Nanobody swaps against the IFB-1 LTD domain

The target was the LTD domain of Caenorhabditis elegans intermediate filament protein IFB-1: TKTTFQRSAKGNVTISECDPNGKFIKLENSHRNKDENVGEHKIRRKLDGRREIVYSIPANVVIKPGKNLTIYARDQGGINNPPESLVFDGENTWGIGANVVTSLVNKDGEERATHTQKT

The starting nanobody, numbered sequentially rather than by an antibody scheme, was: QVQLVESGGGLVQAGGSLRLSCAASGSISRLISMGWYRQAPGKQRELVAAITSGGGTNYGDFVKGRFTISRGNAKNTVYLQMNSLSVEDTAVYYCAALIRESPYIKTRYWGQGTQVTVSS

In silico complex, binder last:
């Protein structure tokens, strides 16, 4: 058996990793020299078509070129230290599933990046 | 195609130790990491330990220093040394290998699993 991970993005920010134990989601700015403001974007994470977790990124969070933003679930060892890290305080996990879609959605409702896990 | 062969599971008394082994074969030139996951009945599969091709390691929080992942002399082999086992460690342990297929696609291949049962 196998699990396939696929990512896509319309811009320079990707969802580069979703922790296998649900501890964090990582965003990456892949551009060599352009800042990317992800403030007020939402992370939407749908687990096995049944459960959805939604988190809104605070205003004015800017990921510098080549850098990451890691968004930890509550009690997973993270701290609120934007732009490097944030804590999703709604739950102690981002969840685990067999078929998981995680999306970055801007404030206008546009899906800017996805990360798909298929088993 | 990637094949993973696990060994080393079995029955052990609480407080005891086991060493799991896994060898990968097939299309492994783009190997990112190898590791171990476990799944107890009625629970979700969770990461136990992983080691990257560069030697970096990552452990599940429940390990608390009791388990050590290592890579064998052959780069396609990993071991999990499990010490101070308790009944909560009873699960099927799966070897896994993460392969980069393209800049946008990764695949985790799974072994068949090896049962670890810890008796009190």
């Amino acid at each position: 058996t196998k699990t396939t991970f696929q990512r896509s993005a319309k811009g320079n920010v990707t969802i580069s990793e979703c922790d296998p134990n649900g501890k964090f989601i990582k965003l990456e700015n892949s551009h060599r020299n352009k800042d990317e403001n992800v403030g007020e974007h939402k992370i939407r994470r749908k687990l096995d078509g049944r459960r959805e977790i939604v988190y809104s990124i605070p205003a004015n969070v800017v990921i510098k070129p080549g850098k990451n933003l890691t968004i930890y679930a509550r009690d997973q060892g993270g701290i609120n230290n934007p732009p490097e890290s944030l804590v999703f305080d709604g739950e102690n996990t981002w969840g685990i599933g067999a078929n998981v879609v995680t999306s970055l959605v801007n404030k206008d409702g546009e899906e800017r990046a996805t990360h798909t896990q298929k088993t | 195609q990637v094949q993973l062969v696990e060994s080393g599971g079995g029955l052990v008394q609480a407080g005891g130790s086991l060493r799991l082994s896994c060898a990968a074969s097939g299309s492994i030139s783009r190997l990112i990491s190898m590791g171990w996951y476990r799944q107890a009945p009625g629970k979700q599969r969770e990461l136990v330990a992983a080691i990257t091709s560069g030697g970096g390691t990552n452990y599940g929080d429940f390990v608390k220093g009791r388990f050590t992942i290592s890579r064998g002399n052959a780069k396609n082999t990993v071991y999990l040394q499990m010490n101070s086992l308790s009944v909560e460690d009873t699960a099927v342990y799966y070897c896994a290998a993460l392969i980069r297929e393209s800049p946008y696609i990764k695949t985790r291949y799974w072994g068949q699993g090896t049962q670890v049962t810890v008796s009190s």

All structures and effects on binding were computed, not measured.

1. Binding to the target was examined for the nanobody swap Lys106 to Tyr, and the prediction was a large loss relative to the starting design, which remained the template. Lys106, in CDR3, had paired backbone to backbone with target Phe5 and rested against it. With tyrosine, the nanobody could not be placed reliably, leaving the cause unclear.

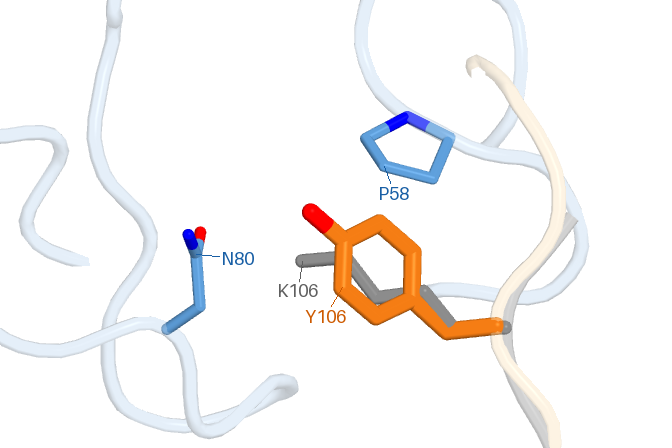
Lys106 to Tyr near target Pro58 and Asn80, with the old binder overlaid on the new pose (old side chain gray, new orange, target residues blue). Only one of the repeated predictions is pictured each time, with dashes for its possible hydrogen bonds; a bond that most other predictions lack is treated as absent in the text.

2. Given Leu98 to Phe, Thr107 to Gln and Arg108 to Thr, all in CDR3, predicted binding dropped. Leu98 and Arg108 had lain against target Phe5, and Thr107 against target Lys2. The mutant sat differently: Gln107 and Thr108 hydrogen-bonded to the target's Arg50–Arg51 segment, and Phe98 found no lasting partner.

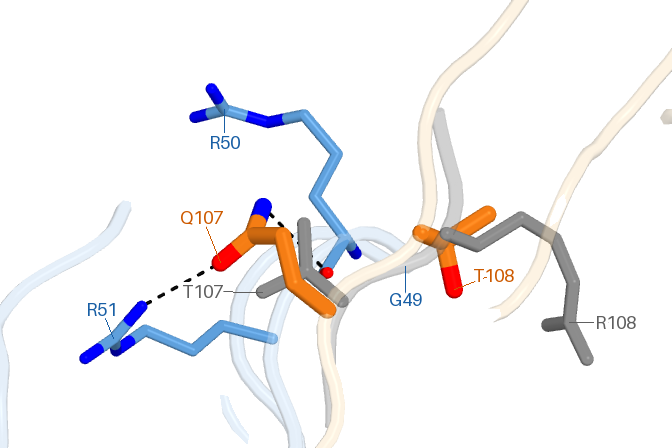
Arg108 to Thr and Thr107 to Gln near target Arg50 and Arg51, with the old binder overlaid on the new pose.

3. The Thr107 to Ile mutant was predicted, with some doubt, to bind less avidly than the template. The pose changed, and Ile107 met target Arg51 and Ile53 instead of Lys2. The original arrangement may have preferred a side chain with a polar group here.

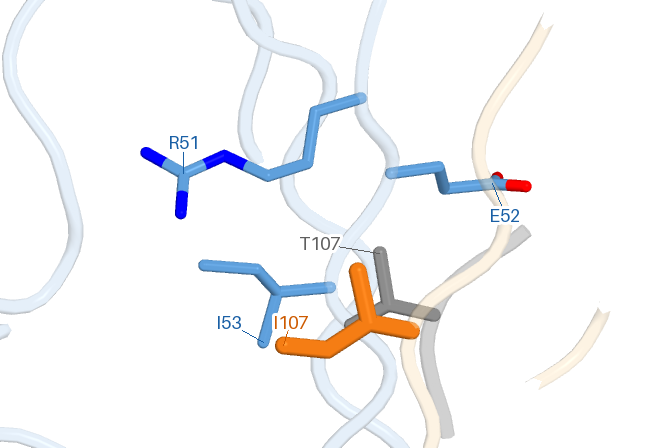
Thr107 to Ile near target Arg51 and Ile53, with the old binder overlaid on the new pose.

4. For Arg108 to Leu, the computed result was a gain in binding, and this mutant became the template. Like arginine, leucine made a backbone hydrogen bond with target Thr3 and lay against target Phe5. As the partners were unchanged, a compact hydrophobic side chain presumably suited that aromatic ring better than a long, charged one.

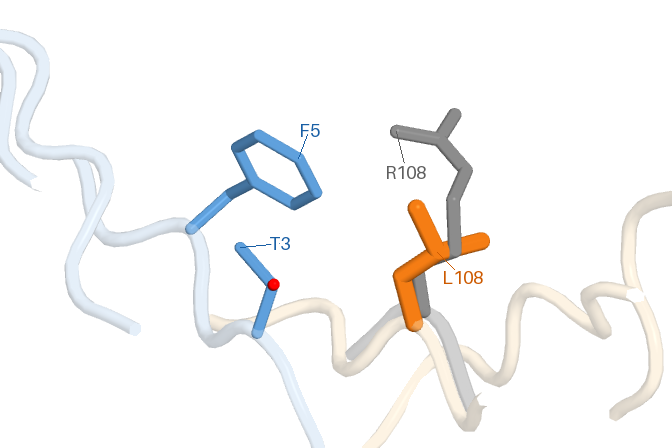
Arg108 to Leu beside target Thr3 and Phe5.

5. With Tyr104 to Trp, Ile105 to Thr and Thr107 to His in CDR3, predicted binding rose, and all three swaps entered the template. Trp104 kept the backbone bond to target Arg7 and, with its larger ring system, now also pressed against target Arg7 and Ser8. His107 stayed on target Lys2 and added packing and a hydrogen bond with target Thr4. Thr105 only grazed the target, whereas isoleucine had leaned on target Gln6. The added contacts plausibly outweighed that loss, though no swap could be credited alone.

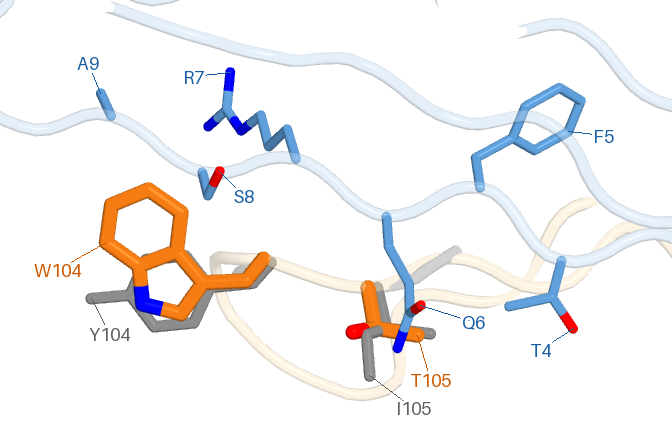
Tyr104 to Trp and Ile105 to Thr along target Thr4 through Ala9.

6. The mutant combining His107 to Glu, Leu108 to Asn and Tyr109 to Ser was expected to bind far less avidly than the template. The old CDR3 residues had covered target Lys2, Thr4 and Phe5, and no dependable pose emerged without them. The polar replacements probably offered too little nonpolar surface to this strand.

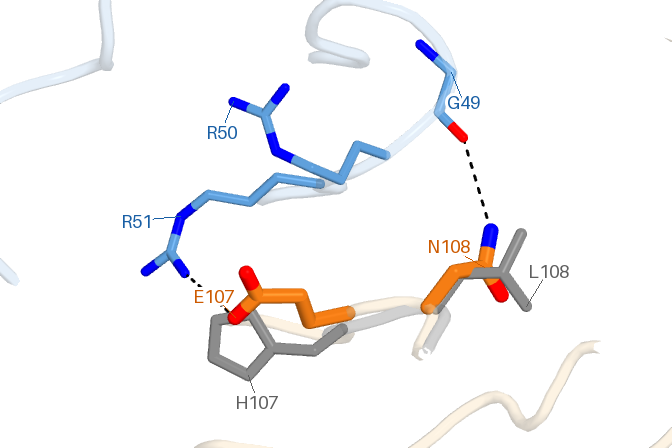
Leu108 to Asn and His107 to Glu near target Arg50 and Arg51, with the old binder overlaid on the new pose.

7. Binding was modelled for Leu98 to Arg, Lys106 to Tyr and Tyr109 to His, and the result was a large loss. Arg98 gave up leucine's contact with target Phe5 and merely brushed target Glu17, while His109 stayed against target Lys2. Tyr106 added a hydrogen bond to target His115, but framework Gln44 lost its hold on target Ile96, and Trp104 its packing against target Arg7.

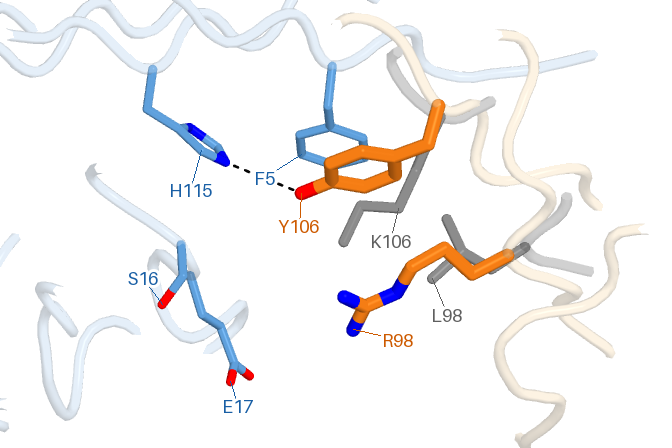
Lys106 to Tyr and Leu98 to Arg with target Phe5, Glu17 and His115.

8. Given Asn58 to Lys in CDR2, Thr105 to Leu and Lys106 to Asn, predicted binding fell steeply. Asn58 had only skimmed target Asp19, and Thr105 the target strand, so Lys106 on target Phe5 was the firmest contact altered. The mutant's placement was too uncertain to show which swap mattered.

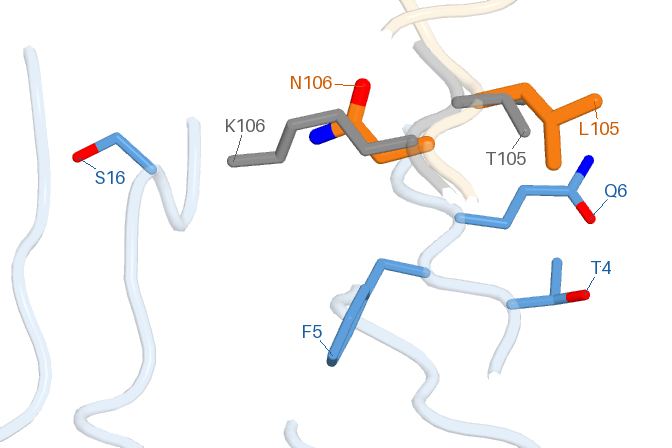
Lys106 to Asn and Thr105 to Leu with target Thr4, Phe5 and Gln6.

9. The mutant carrying Trp104 to Gly, Lys106 to Tyr and His107 to Ser was predicted to bind much less avidly than the template. Backbone pairing survived, and Tyr106 reached target Arg7. However, Gly104 had no side chain to cover target Arg7 and Ser8, and Ser107 hydrogen-bonded to target Thr4 without packing against it. Framework Tyr37 and Leu47 left target Pro20, and Gln44 lost its bond to target Ile96.

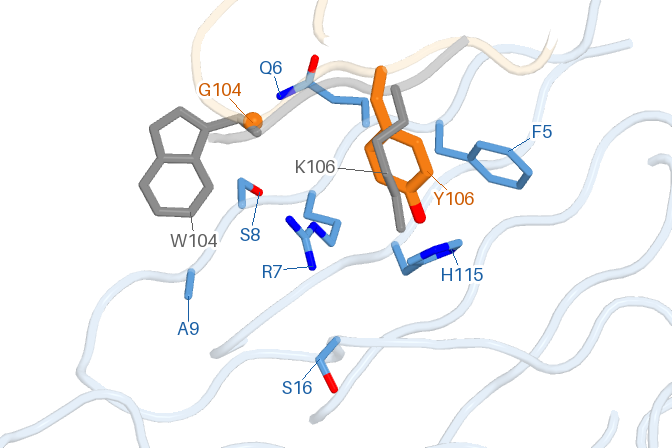
Lys106 to Tyr and Trp104 to Gly with target Phe5, Arg7 and Ser8.

10. For Thr52 to Asp in CDR2, Leu98 to Phe and Lys106 to Tyr, the prediction was a large loss of binding. Thr52 had made no stable target contact, while Leu98 and Lys106 had both touched target Phe5. Two new rings may have crowded that spot, but there was no trustworthy pose to confirm it.

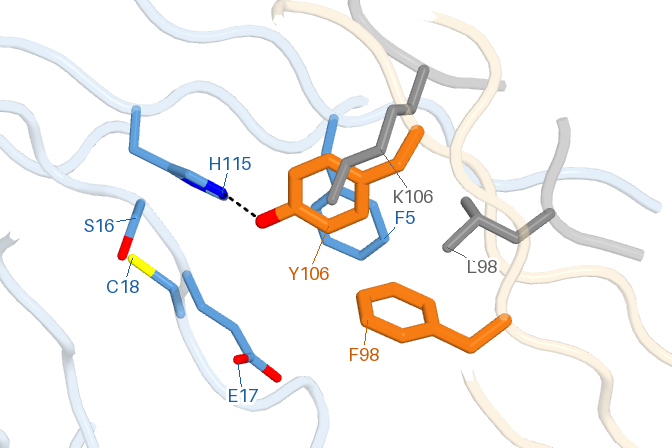
Lys106 to Tyr and Leu98 to Phe with target Phe5, Ser16 and His115.

11. With Thr105 to Ile, Lys106 to Tyr and Leu108 to Gln, modelled binding dropped sharply. Ile105 regained contact with target Gln6, and Tyr106 reached target Arg7 and His115. The polar Gln108 kept its backbone bond but no longer covered target Phe5, and the nanobody's Tyr37 and Gln44 parted from target Pro20 and Ile96.

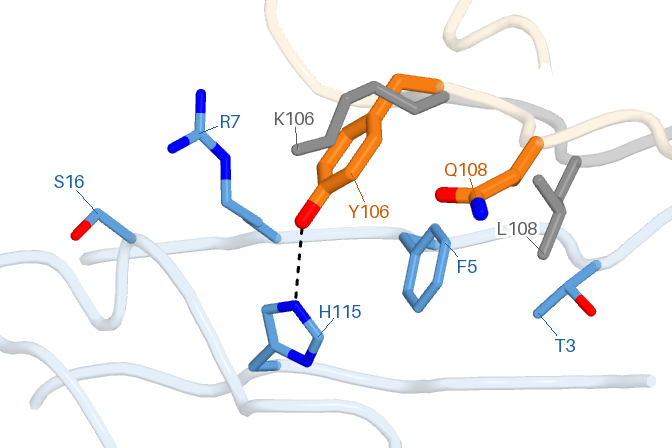
Lys106 to Tyr and Leu108 to Gln with target Thr3, Phe5, Arg7 and His115.

12. The Thr105 to Asn mutant was expected to bind far less avidly than the template, and had no reliable pose. Threonine's faint contacts with target Thr4, Phe5 and Gln6 did not explain this. Beta-branched residues such as threonine and isoleucine favor extended backbones, so they may have helped CDR3 pair with the target strand.

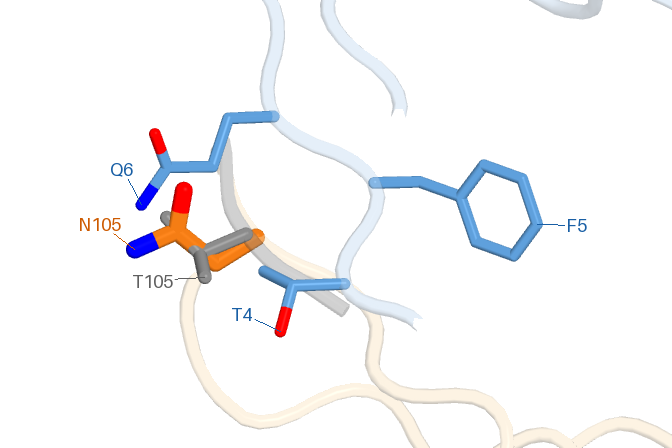
Thr105 to Asn beside target Thr4, Phe5 and Gln6.

13. Binding was computed for Ser53 to Glu in CDR2, with Ile99 to Val and Lys106 to Tyr in CDR3, and showed a large loss. Positions 53 and 99 had no steady target partner before or after. Tyr106 again added contacts with target Arg7 and His115, while the framework's Tyr37 and Gln44 released target Pro20 and Ile96.

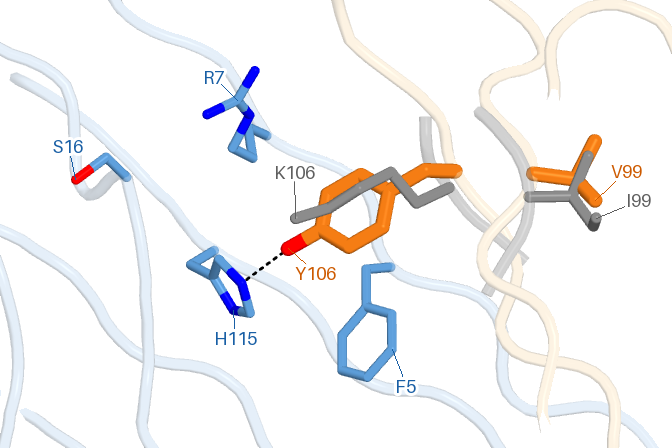
Lys106 to Tyr and Ile99 to Val with target Phe5, Arg7 and His115.

14. Given Trp104 to Asp, Thr105 to Asn and His107 to Tyr, predicted binding dropped. Asp104 formed a salt bridge with target Arg7 but left target Ser8 uncovered, Asn105 made only glancing contact, and Tyr107 lacked histidine's hydrogen bond to target Thr4. The loss was milder than with Asn105 alone, perhaps offset by the salt bridge or a new bond from the backbone of framework Tyr59 to target Lys23.

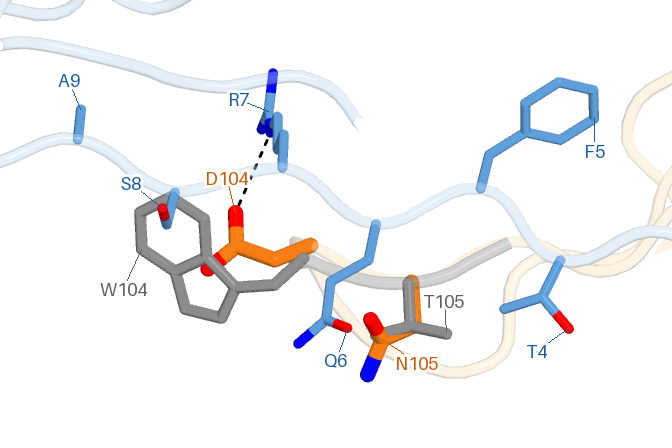
Trp104 to Asp and Thr105 to Asn along target Thr4 through Ala9.

15. The mutant with Ile32 to Leu in CDR1, Leu98 to Lys and Lys106 to Tyr was predicted to bind far less avidly than the template. Position 32 stayed out of contact, and Lys98 lost leucine's packing against target Phe5. Tyr106 reached target Arg7 and His115, while Tyr37 and Gln44 again let go of the target. Every reliably placed Tyr106 mutant lost the Gln44 bond to target Ile96, suggesting that the bulky ring unseated the framework.

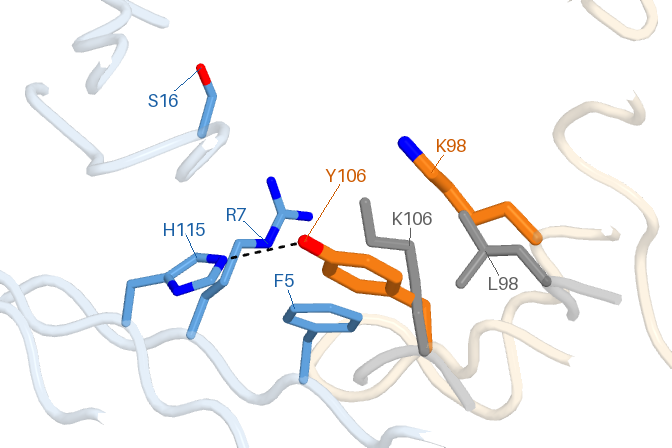
Lys106 to Tyr and Leu98 to Lys with target Phe5, Arg7 and His115.

16. For the CDR3 swaps Arg100 to Pro, Lys106 to Glu and Tyr109 to Trp, the predicted result was a slight gain in binding, and all were kept. Pro100, like arginine, made no lasting target contact. Glu106 retained the backbone bond with target Phe5 but not the packing, and Trp109 took tyrosine's place against target Lys2. Trp104 additionally reached target Thr14. Proline may have stiffened the loop, but the swaps' effects could not be separated.

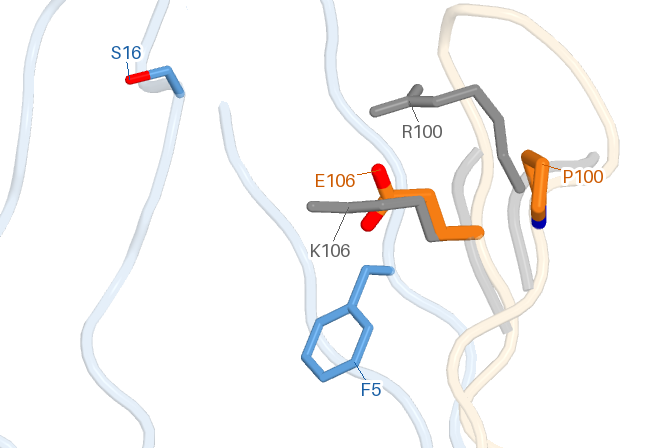
Lys106 to Glu and Arg100 to Pro with target Phe5 and Ser16.

Mutant 16, which also carried the swaps from mutants 4 and 5, was the best overall. It had a confidently modelled interface and was predicted to bind far better than the starting nanobody: QVQLVESGGGLVQAGGSLRLSCAASGSISRLISMGWYRQAPGKQRELVAAITSGGGTNYGDFVKGRFTISRGNAKNTVYLQMNSLSVEDTAVYYCAALIPESPWTEHLWWGQGTQVTVSS

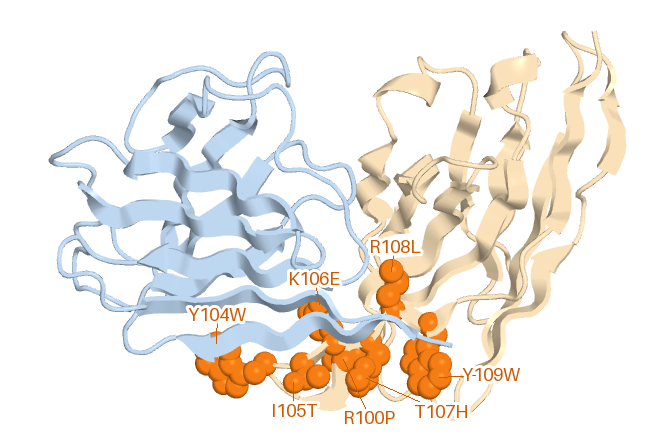
The final complex, with the target pale blue, the binder pale orange and side chains that differ from the start as orange spheres.

The predictions favored a CDR3 that paired as a strand with target Thr1 through Arg7, using the backbones of nanobody positions 104, 106, 108 and 110. The framework completed the interface, with Tyr37 and Leu47 on target Pro20, Gln44 on target Ile96, and Asp61 salt-bridged to target Lys23.

The preferred nanobody side chains were leucines at 98 and 108 against target Phe5, with the clearest evidence at 108. Combined swaps supported a large aromatic at 104 over target Arg7 and Ser8, a hydrogen-bonding histidine at 107 beside target Thr4, and an aromatic at 109 against target Lys2. Position 105 appeared to suit a beta-branched residue, and 106 accepted lysine or glutamate. The predictions argued against tyrosine at 106, asparagine at 105 and probably isoleucine at 107, and against gaining CDR3 contacts at the cost of the framework's hold on the target.